# A nanobody against peptidoglycan-associated lipoprotein

The target is peptidoglycan-associated lipoprotein from Rhodospirillaceae: MRSALLVVLCLLASACTPEAGDELIHREPPVQPQRGQATEEYNHGPGDRVFFATDQSDLSEEARRTLERQARFLAFYPSIKVQIEGHADERGTREYNLALGQRRAEAVQTYLIALGVGAGRLSLVSYGKERPAALGSGDAIWRQNRRAVSLFILDASVPKNILPGYPR

The starting binder is a nanobody (VHH): QVQLQESGGGLVEAGGSLRLSCLGSGLISRLFAMGWFRQAPGKEREFVASIELGSGSTNYADSVKGRFTISRDNAKNTVYLQMSSLKPEDTAVYYCAGLTYGFEFVWGQGTQVTVSS

In silico complex, binder last:
């Protein structure tokens, strides 16, 4: 039967070629919005990132408001999954910053779960200091890098124009 | 100022059908999506279905897929929830909700749906 042969090939392909995008399913957009422009939040969805003080992983009031908008968005689009990326600025060891990024991602995850987002929709990764949003030194640069980023993983049911700044 | 008003709730026997309506008024251009949530006695409010007002793209909770259909009539500023094959478990207050471009909720007052066995 034609369908039986295709099924066998699909099963073998699934077993032999793990669809492991060894790279992340989603990459952070290369350009980020200017924080001081309220209309930019509308253009980039509910806001995709929160920021932290030096060496901290606790959520500021502003961070909590951003995550609340994300949770409301996720409630209307239950198929969206989120990879939460934790990041740090350049100061300190790779190992220290990897751990700090992990704690930042965990703080975001914990808060989104408390807001009703199903835990199975959330995954974590820490990039430590290895993927800076802004290059250079100094406090103005470092504060942009002390962040957690929600990468919304879109499927065919989610309109592309909702998150126009996100890679496809 | 966006206002949402539900209608069409009531008592229906299991296996029956009901259509809910949600009329939007005021600054409805501030909404990019509308949908339905429900709250059964003693339970938390849960998502049922949503529709994006621009594209018409829809989403459904797993518990209602294949039984409920969300649709809209832009000319009437109305979103509908067609409920079919109703079960006693669908008994709840159904709320219309809007999601603004600022990602804030707008809620209706709710309409009772009761499915008898």
């Amino acid at each position: 039967m034609r369908s039986a042969l295709l099924v066998v090939l699909c099963l073998l392909a699934s077993a032999c070629t793990p669809e492991a995008g060894d790279e992340l399913i989603h990459r952070e957009p290369p350009v980020q919005p200017q924080r001081g422009q309220a209309t930019e939040e509308y253009n980039h969805g509910p806001g995709d990132r929160v920021f932290f003080a030096t060496d901290q992983s606790d959520l500021s009031e502003e961070a909590r408001r951003t995550l609340e908008r994300q949770a409301r968005f996720l409630a209307f689009y239950p198929s969206i999954k989120v990879q939460i990326e934790g990041h740090a600025d350049e100061r300190g060891t790779r190992e220290y910053n990897l751990a700090l990024g992990q704690r930042r991602a965990e703080a975001v995850q914990t808060y989104l779960i408390a807001l009703g987002v199903g835990a199975g929709r959330l995954s974590l990764v820490s990039y430590g200091k290895e993927r800076p949003a802004a290059l250079g030194s100094g406090d103005a640069i470092w504060r942009q890098n002390r962040r957690a980023v929600s990468l919304f993983i879109l499927d065919a049911s989610v309109p592309k124009n909702i998150l126009p700044g996100y890679p496809r | 100022q966006v206002q949402l008003q539900e209608s069409g709730g009531g008592l229906v026997e299991a296996g029956g059908s009901l259509r809910l309506s949600c009329l939007g008024s005021g600054l409805i251009s501030r909404l990019f999506a509308m949908g339905w949530f429900r709250q059964a006695p003693g339970k938390e409010r849960e998502f049922v279905a949503s529709i994006e007002l621009g594209s018409g793209s829809t989403n459904y909770a797993d518990s209602v897929k294949g039984r409920f259909t969300i649709s809209r009539d832009n000319a009437k500023n109305t979103v509908y929830l067609q409920m079919s094959s109703l079960k006693p478990e669908d008994t709840a207050v159904y709320y219309c909700a809007g999601l603004t471009y600022g990602f804030e909720f707008v809620w209706g007052q709710g309409t009772q749906v009761t499915v008898s066995s």

Residues are numbered sequentially along each chain, without an antibody numbering scheme. All structures here are computed models, and all binding outcomes are predictions drawn from them.

The site combines a helical stretch of the target, bearing Arg69, Arg72, Phe73, Ala75 and Phe76, with loops that supply Gly45, Pro46, Tyr77, Pro78, Pro159 and Ile162. In the starting complex, target Phe76 lies among the binder's Ala33 in CDR1, Phe37 and Phe47 in the framework, Ser50 in CDR2, and Ala97, Leu99 and Phe105 in CDR3. Binder Glu104 forms a salt bridge with target Arg72. Each variant is built on the running best, initially the starting nanobody, and is compared with it.

## CDR3 and the pocket around target Phe76

The variant F103Y/F105L is predicted to be tolerated, ranking about level with the running best. The pose shifts, but binder Tyr103 keeps the contacts of Phe103: packing against target Gly45, Pro46, Arg69 and Phe73, and a backbone hydrogen bond to Arg72. Binder Leu105 likewise takes over the contacts with target Arg72 and Phe76. Retaining a ring at 103 and a nonpolar group at 105 appears to preserve the fit, and neither mutation is carried forward.

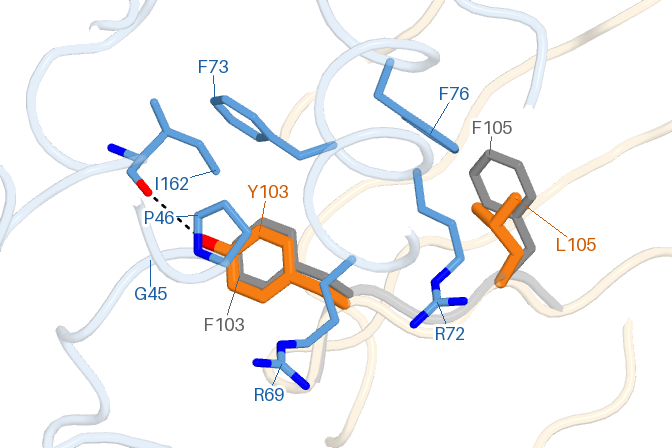
F103Y/F105L beside target Pro46, Arg69, Arg72, Phe73 and Phe76, with old side chains in gray, new ones in orange and target residues in blue. In every panel, a dashed line is a polar contact in that particular model; a bond that most other predictions lack is treated as absent in the text.

With T58N/A97G, predicted binding is much weaker, and no reliable complex emerges. Binder Thr58 in CDR2 has no steady target contact, whereas Ala97 rests against target Phe76. Glycine removes that methyl group and may loosen the base of CDR3, although a cost from Asn58 cannot be excluded.

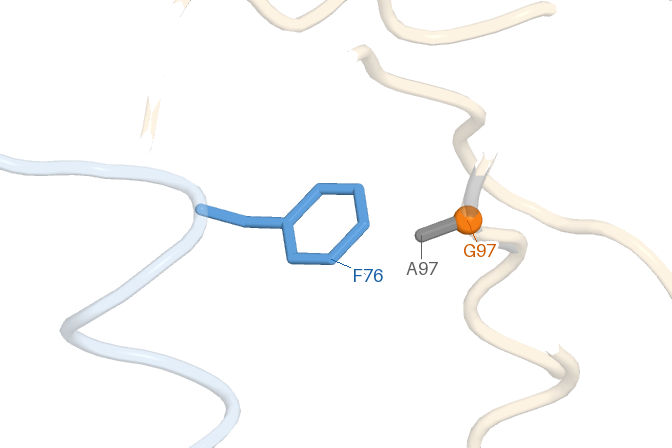
The A97G mutation next to target Phe76.

G35N/E52R ranks far lower, with the binder's placement left uncertain. In the running best, binder Gly35 in CDR1 grazes target Phe76, and Glu52 in CDR2 lies against target Pro159 and Ile162. Asparagine may crowd the aromatic ring, while arginine lengthens a side chain and reverses its charge. Either could be responsible.

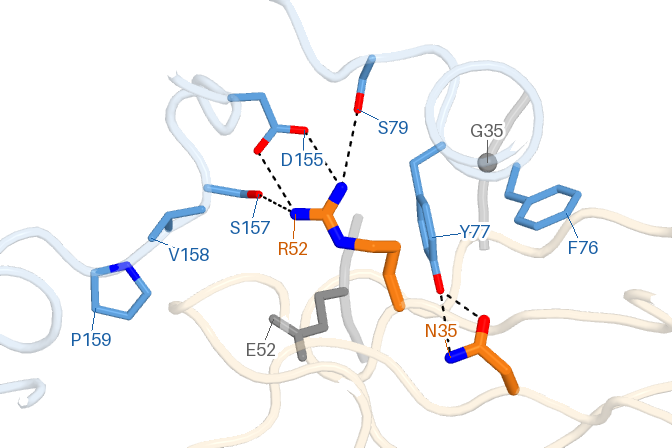
G35N/E52R with target Phe76, Tyr77 and the loop around Ser157 and Pro159.

The pair S50N/F105Y is expected to reduce affinity sharply and gives no dependable pose. Binder Ser50 ordinarily touches target Phe76 and hydrogen-bonds to its backbone, a geometry that the longer asparagine may not reproduce. The other mutation adds a hydroxyl to binder Phe105, which lies against target Arg72 and Phe76.

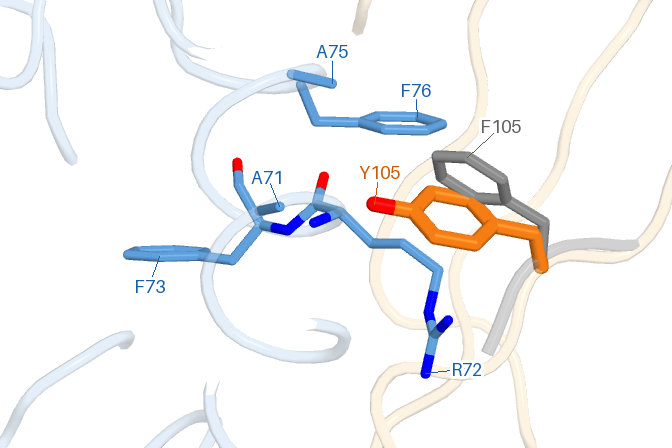
F105Y, from S50N/F105Y, beside target Ala71, Arg72, Phe73, Ala75 and Phe76.

F105Y alone is predicted to be severely damaging, again without a well-defined complex. The added hydroxyl is thus enough to produce a large loss, which leaves the effect of S50N unknown. Since leucine is accommodated here in F103Y/F105L, a plausible reading is that the rigid tyrosine ring holds its hydroxyl where it lacks room or a hydrogen-bond partner.

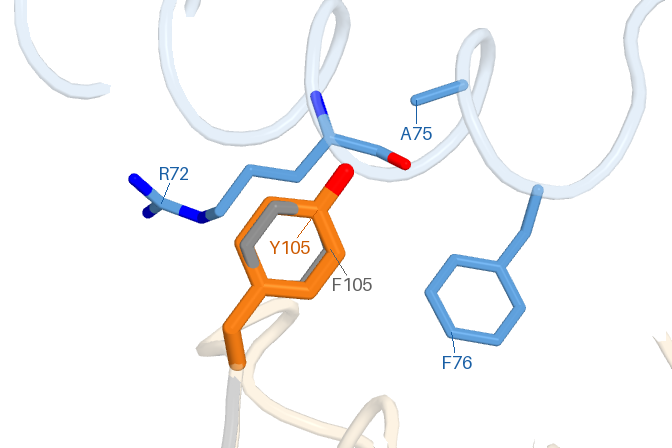
The single mutation F105Y near target Arg72, Ala75 and Phe76.

For A33V/Y101F, predicted binding is weaker. Binder Val33 keeps alanine's contact with target Phe76 and adds Tyr77. In CDR3, Tyr101 has no steady partner, while Phe101 meets target Ile162 and Pro164. These nonpolar contacts look reasonable and do not explain the decline, but they belong to a different pose, which may fit less well overall.

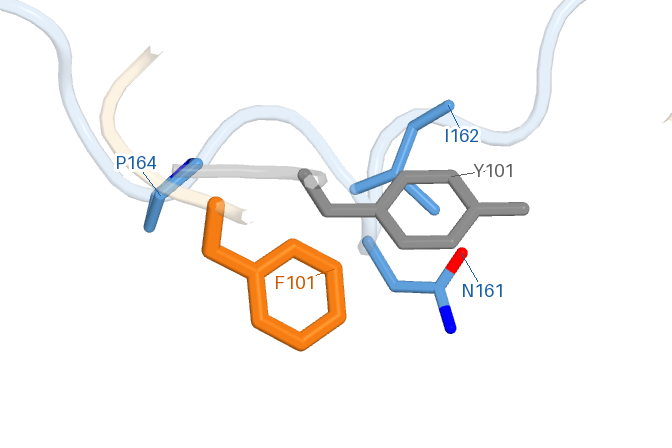
Y101F alongside target Asn161, Ile162 and Pro164.

The F103L variant ranks far lower and cannot be placed reliably on the target. The ring of binder Phe103 spans target Gly45, Pro46, Arg69 and Phe73. Tyrosine preserves those contacts, so the result with leucine suggests that this patch needs a broad, flat aromatic face as well as hydrophobicity. The starting nanobody remains the running best.

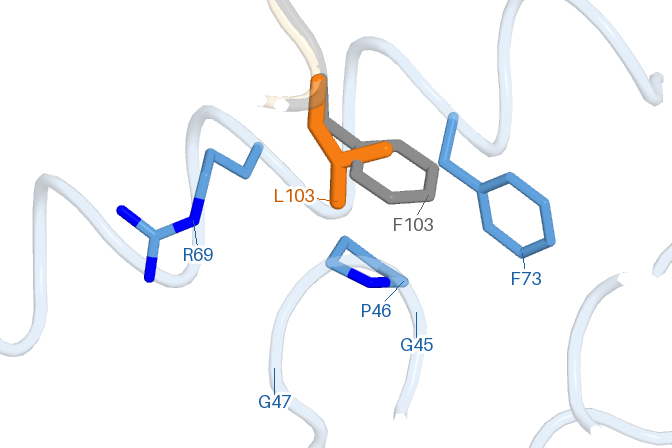
F103L among target Gly45, Pro46, Gly47, Arg69 and Phe73.

## Target Arg72 and the edges of the site

F105D is expected to enhance affinity, and it becomes the running best. Binder Asp105 gives up phenylalanine's contact with target Phe76 but still lies against Arg72, with which it now forms a salt bridge. Binder Ser50 also loses its packing against target Phe76. The charge pair apparently outweighs the lost nonpolar contact. Unlike the tyrosine hydroxyl, this polar group sits on a short side chain and has an oppositely charged partner.

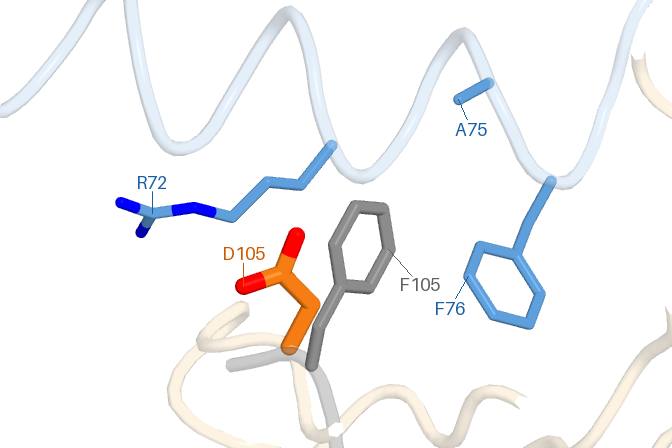
F105D beside target Arg72, Ala75 and Phe76.

Adding S55R makes predicted binding much weaker. Binder Ser55 in CDR2 has no steady contact, whereas Arg55 hydrogen-bonds to target Asn161 and leans on Ile162. The pose shifts: binder Ser50 and Asn59 gain packing against target Phe76 and Pro78, respectively, while binder Phe32 loses target Ile162. Arginine may displace a more useful nonpolar contact, but the contacts alone do not account for so large a loss.

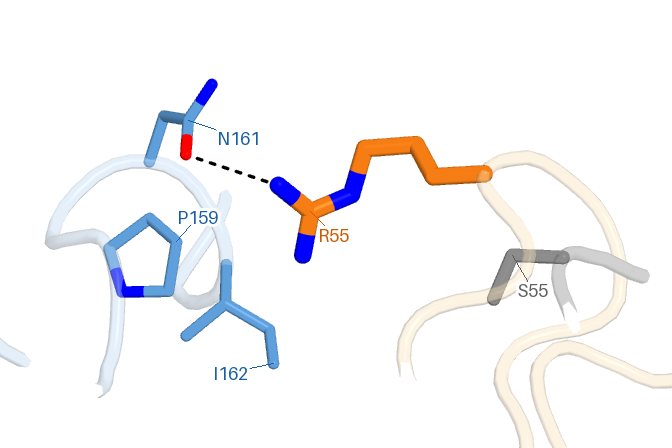
S55R near target Pro159, Asn161 and Ile162.

Y101R/D105F is predicted to be strongly damaging. Restoring binder Phe105 recovers the contact with target Phe76 at the price of the salt bridge to Arg72. Binder Tyr101, which in the running best rests on target Tyr42, becomes an arginine that only brushes target Glu40. The pose moves, and binder Leu99 parts from target Arg72. Undoing F105D probably explains some of the loss, and a new positive charge in a loop that faces an arginine-bearing helix may add to it.

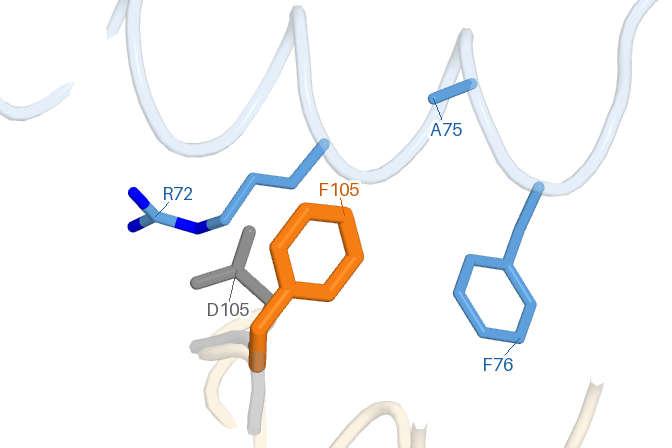
D105F with target Arg72, Ala75 and Phe76.

F103L, now made in the presence of Asp105, is expected to reduce affinity greatly. In a shifted pose, binder Leu103 keeps the backbone hydrogen bond to target Arg72 and the contact with Arg69, but exchanges Gly45, Pro46 and Phe73 for Val8 and Pro164. Binder Leu99 loses target Arg72, although binder Ser50 regains packing against target Phe76. A large loss in both backgrounds strengthens the case for an aromatic ring at 103.

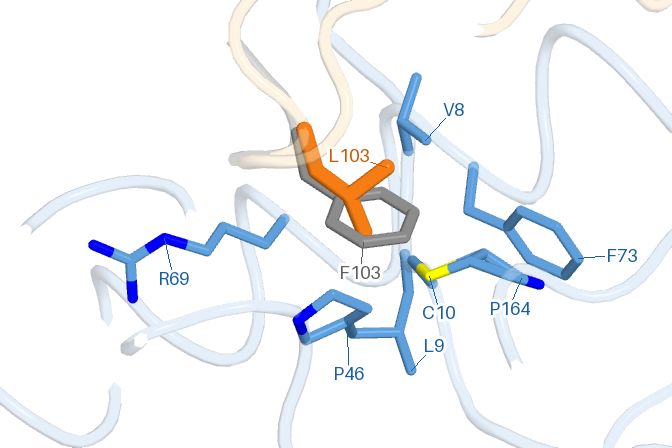
F103L with target Val8, Pro46, Arg69, Phe73 and Pro164.

N59Y leaves predicted binding essentially unchanged. Binder Asn59 in CDR2 only skims target Phe76, Tyr77 and Ser157, while the larger tyrosine settles against Tyr77, Ser157 and Pro159. Binder Glu52 also gains a hydrogen bond to target Tyr77. The added contact brings no evident benefit, and the running best keeps Asn59.

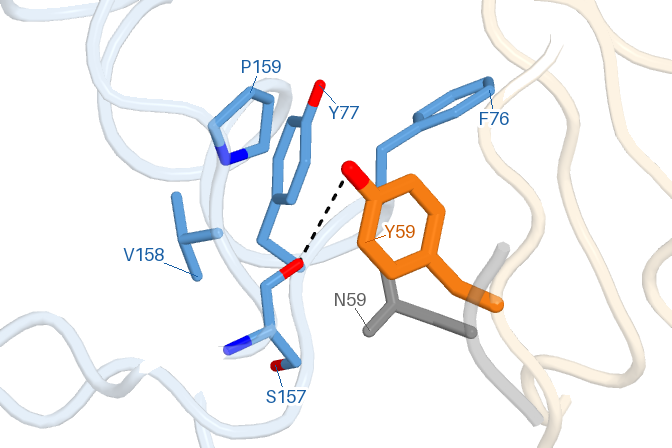
N59Y near target Phe76, Tyr77, Ser157, Val158 and Pro159.

## CDR1 and the walls of the pocket

The variant G26S/R30S ranks higher and becomes the running best, with Asp105 retained. Neither of these CDR1 positions contacts the target steadily before or after mutation, so direct contacts offer no explanation. A change in loop conformation or the removal of a positive charge could contribute, but the two mutations cannot be assessed separately.

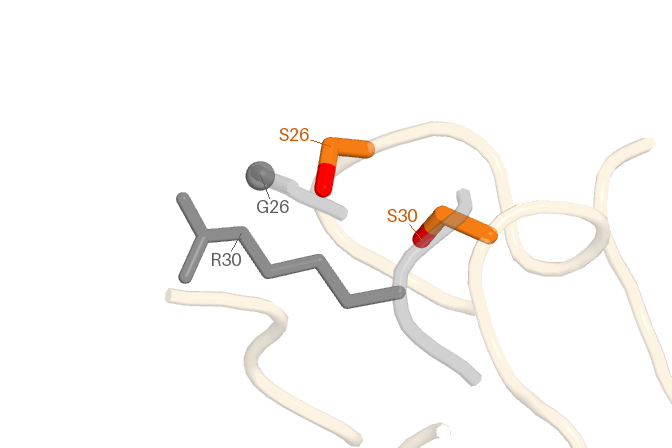
G26S/R30S in the binder, with no target residue close enough to be drawn.

With L99T/F103I, predicted binding is far weaker and the binding mode is unresolved. Binder Leu99 ordinarily bridges target Arg72 and Phe76, which the shorter, more polar threonine may fail to do. Isoleucine removes the ring that covers the patch around target Pro46 and Phe73. That agrees with the F103L results, though both mutations may contribute here.

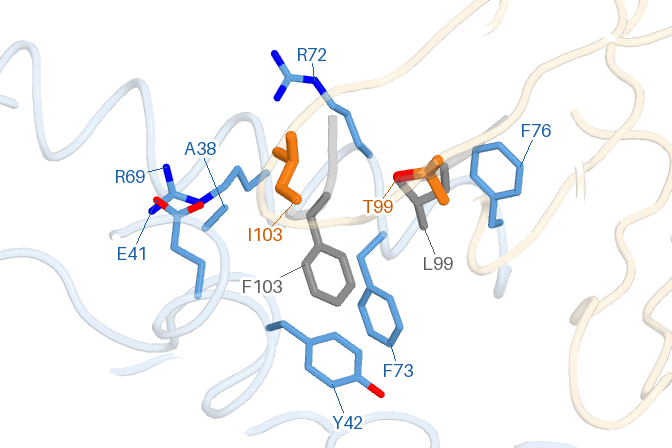
L99T/F103I among target Tyr42, Arg69, Arg72, Phe73 and Phe76.

S57W/L99E is predicted to be highly damaging, and no trustworthy pose results. Binder Ser57 in CDR2 sits against target Pro159, where tryptophan may be too bulky. Binder Glu99 could in principle pair with target Arg72, but it would also put a charge where leucine covers target Phe76. The benefit of an acid at 105 therefore need not extend to other positions near the same arginine.

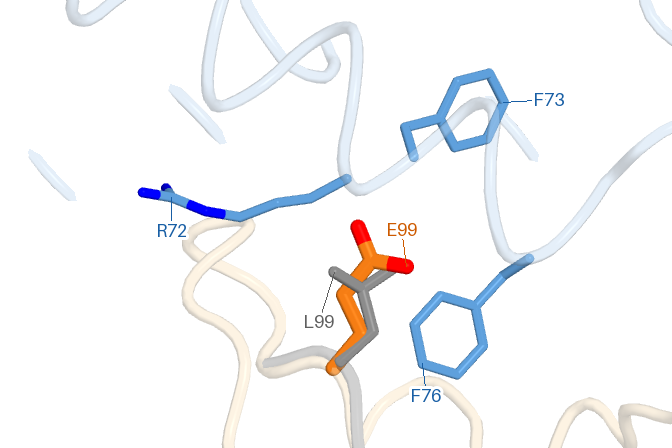
L99E beside target Arg72, Phe73 and Phe76.

The combination A33V/E52G is predicted to be advantageous and is carried forward as the running best. Binder Ala33 makes only glancing contact with target Phe76 and Tyr77, whereas valine packs against both. Gly52 gives up glutamate's marginal contacts with target Tyr77, Pro159, Asn161 and Ile162. As the pose shifts, target Ser157 gains packing from binder Ser57 and a hydrogen bond from binder Asn59. Binder Ala97 closes on target Phe76, and binder Tyr101 leaves target Tyr42.

Removing the glutamate may let the binder settle so that valine fits the aromatic pair. A33V also occurs in the lower-ranking A33V/Y101F, however, and neither variant isolates it, so the gain belongs to the combination.

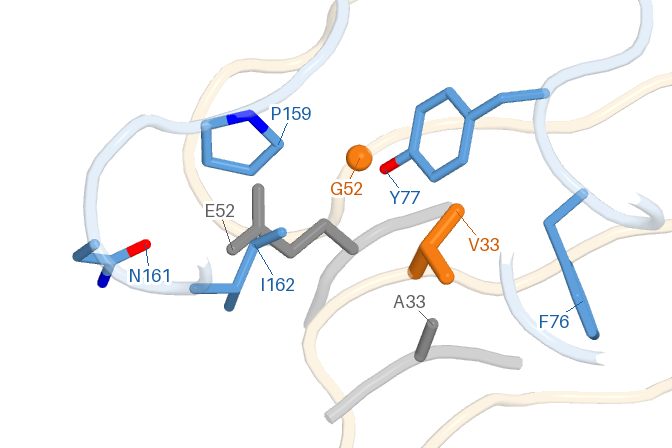
A33V/E52G with target Phe76, Tyr77, Pro159, Asn161 and Ile162.

S50G/G98L ranks far lower, with no convincing arrangement of the two proteins. Glycine at binder position 50 removes the hydroxyl that bonds to the backbone of target Phe76. Binder Gly98 in CDR3 lightly touches the same residue, and leucine there may crowd the pocket or distort the loop. Either change could disturb the center of the interface.

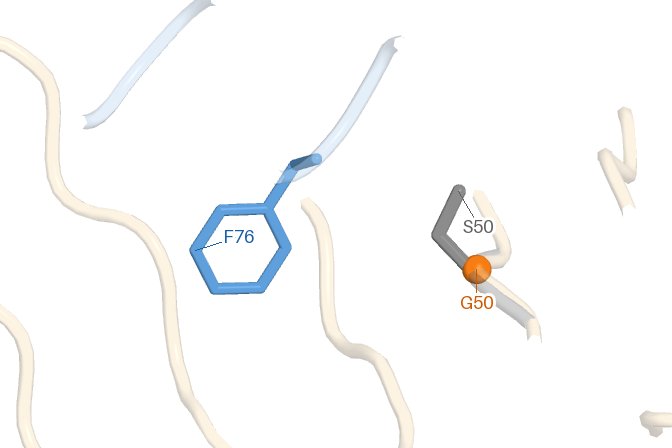
The S50G mutation next to target Phe76.

## The interface as a whole

The best design overall carries G26S/R30S/A33V/E52G/F105D: QVQLQESGGGLVEAGGSLRLSCLGSSLISSLFVMGWFRQAPGKEREFVASIGLGSGSTNYADSVKGRFTISRDNAKNTVYLQMSSLKPEDTAVYYCAGLTYGFEDVWGQGTQVTVSS

Its predicted binding is much stronger than that of the starting nanobody, and its interface is modeled with confidence.

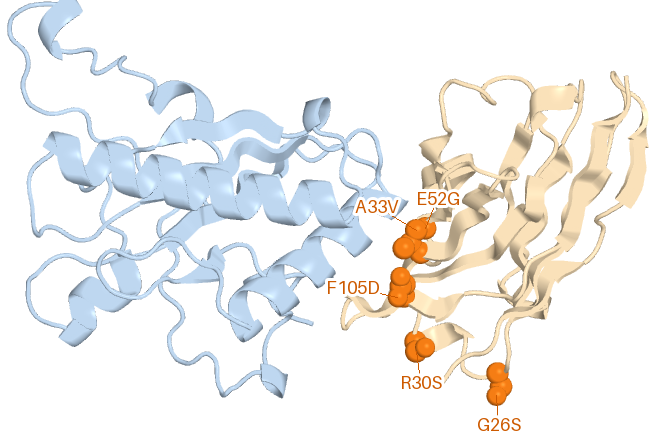
The final complex, with the target in pale blue, the binder in pale orange and side chains that differ from the start as orange spheres.

The predictions favor a binder that encloses target Phe76 in a close-fitting, mostly nonpolar pocket. Binder Val33, Phe37, Phe47, Ala97 and Leu99 form its walls, and the small hydroxyl side chain of Ser50 bonds to the target backbone. Beside the pocket, they favor an aromatic ring at binder position 103 over target Gly45, Pro46, Arg69 and Phe73, and acidic side chains at 104 and 105 paired with target Arg72. Valine at binder position 33 is favored together with glycine at 52, as are serines at 26 and 30, the latter pair without a clear structural reason.

The clearest things to avoid in the binder are leucine at 103, tyrosine at 105 and arginine at 55, each predicted to be very damaging alone. Paired mutations argue more tentatively against enlarging Gly35 or Gly98, trimming Ser50 or Ala97, or making Leu99 polar. Extra contact at the rim does not by itself improve predicted affinity, so the fit around target Phe76 and the charge pairing with target Arg72 are the better guides.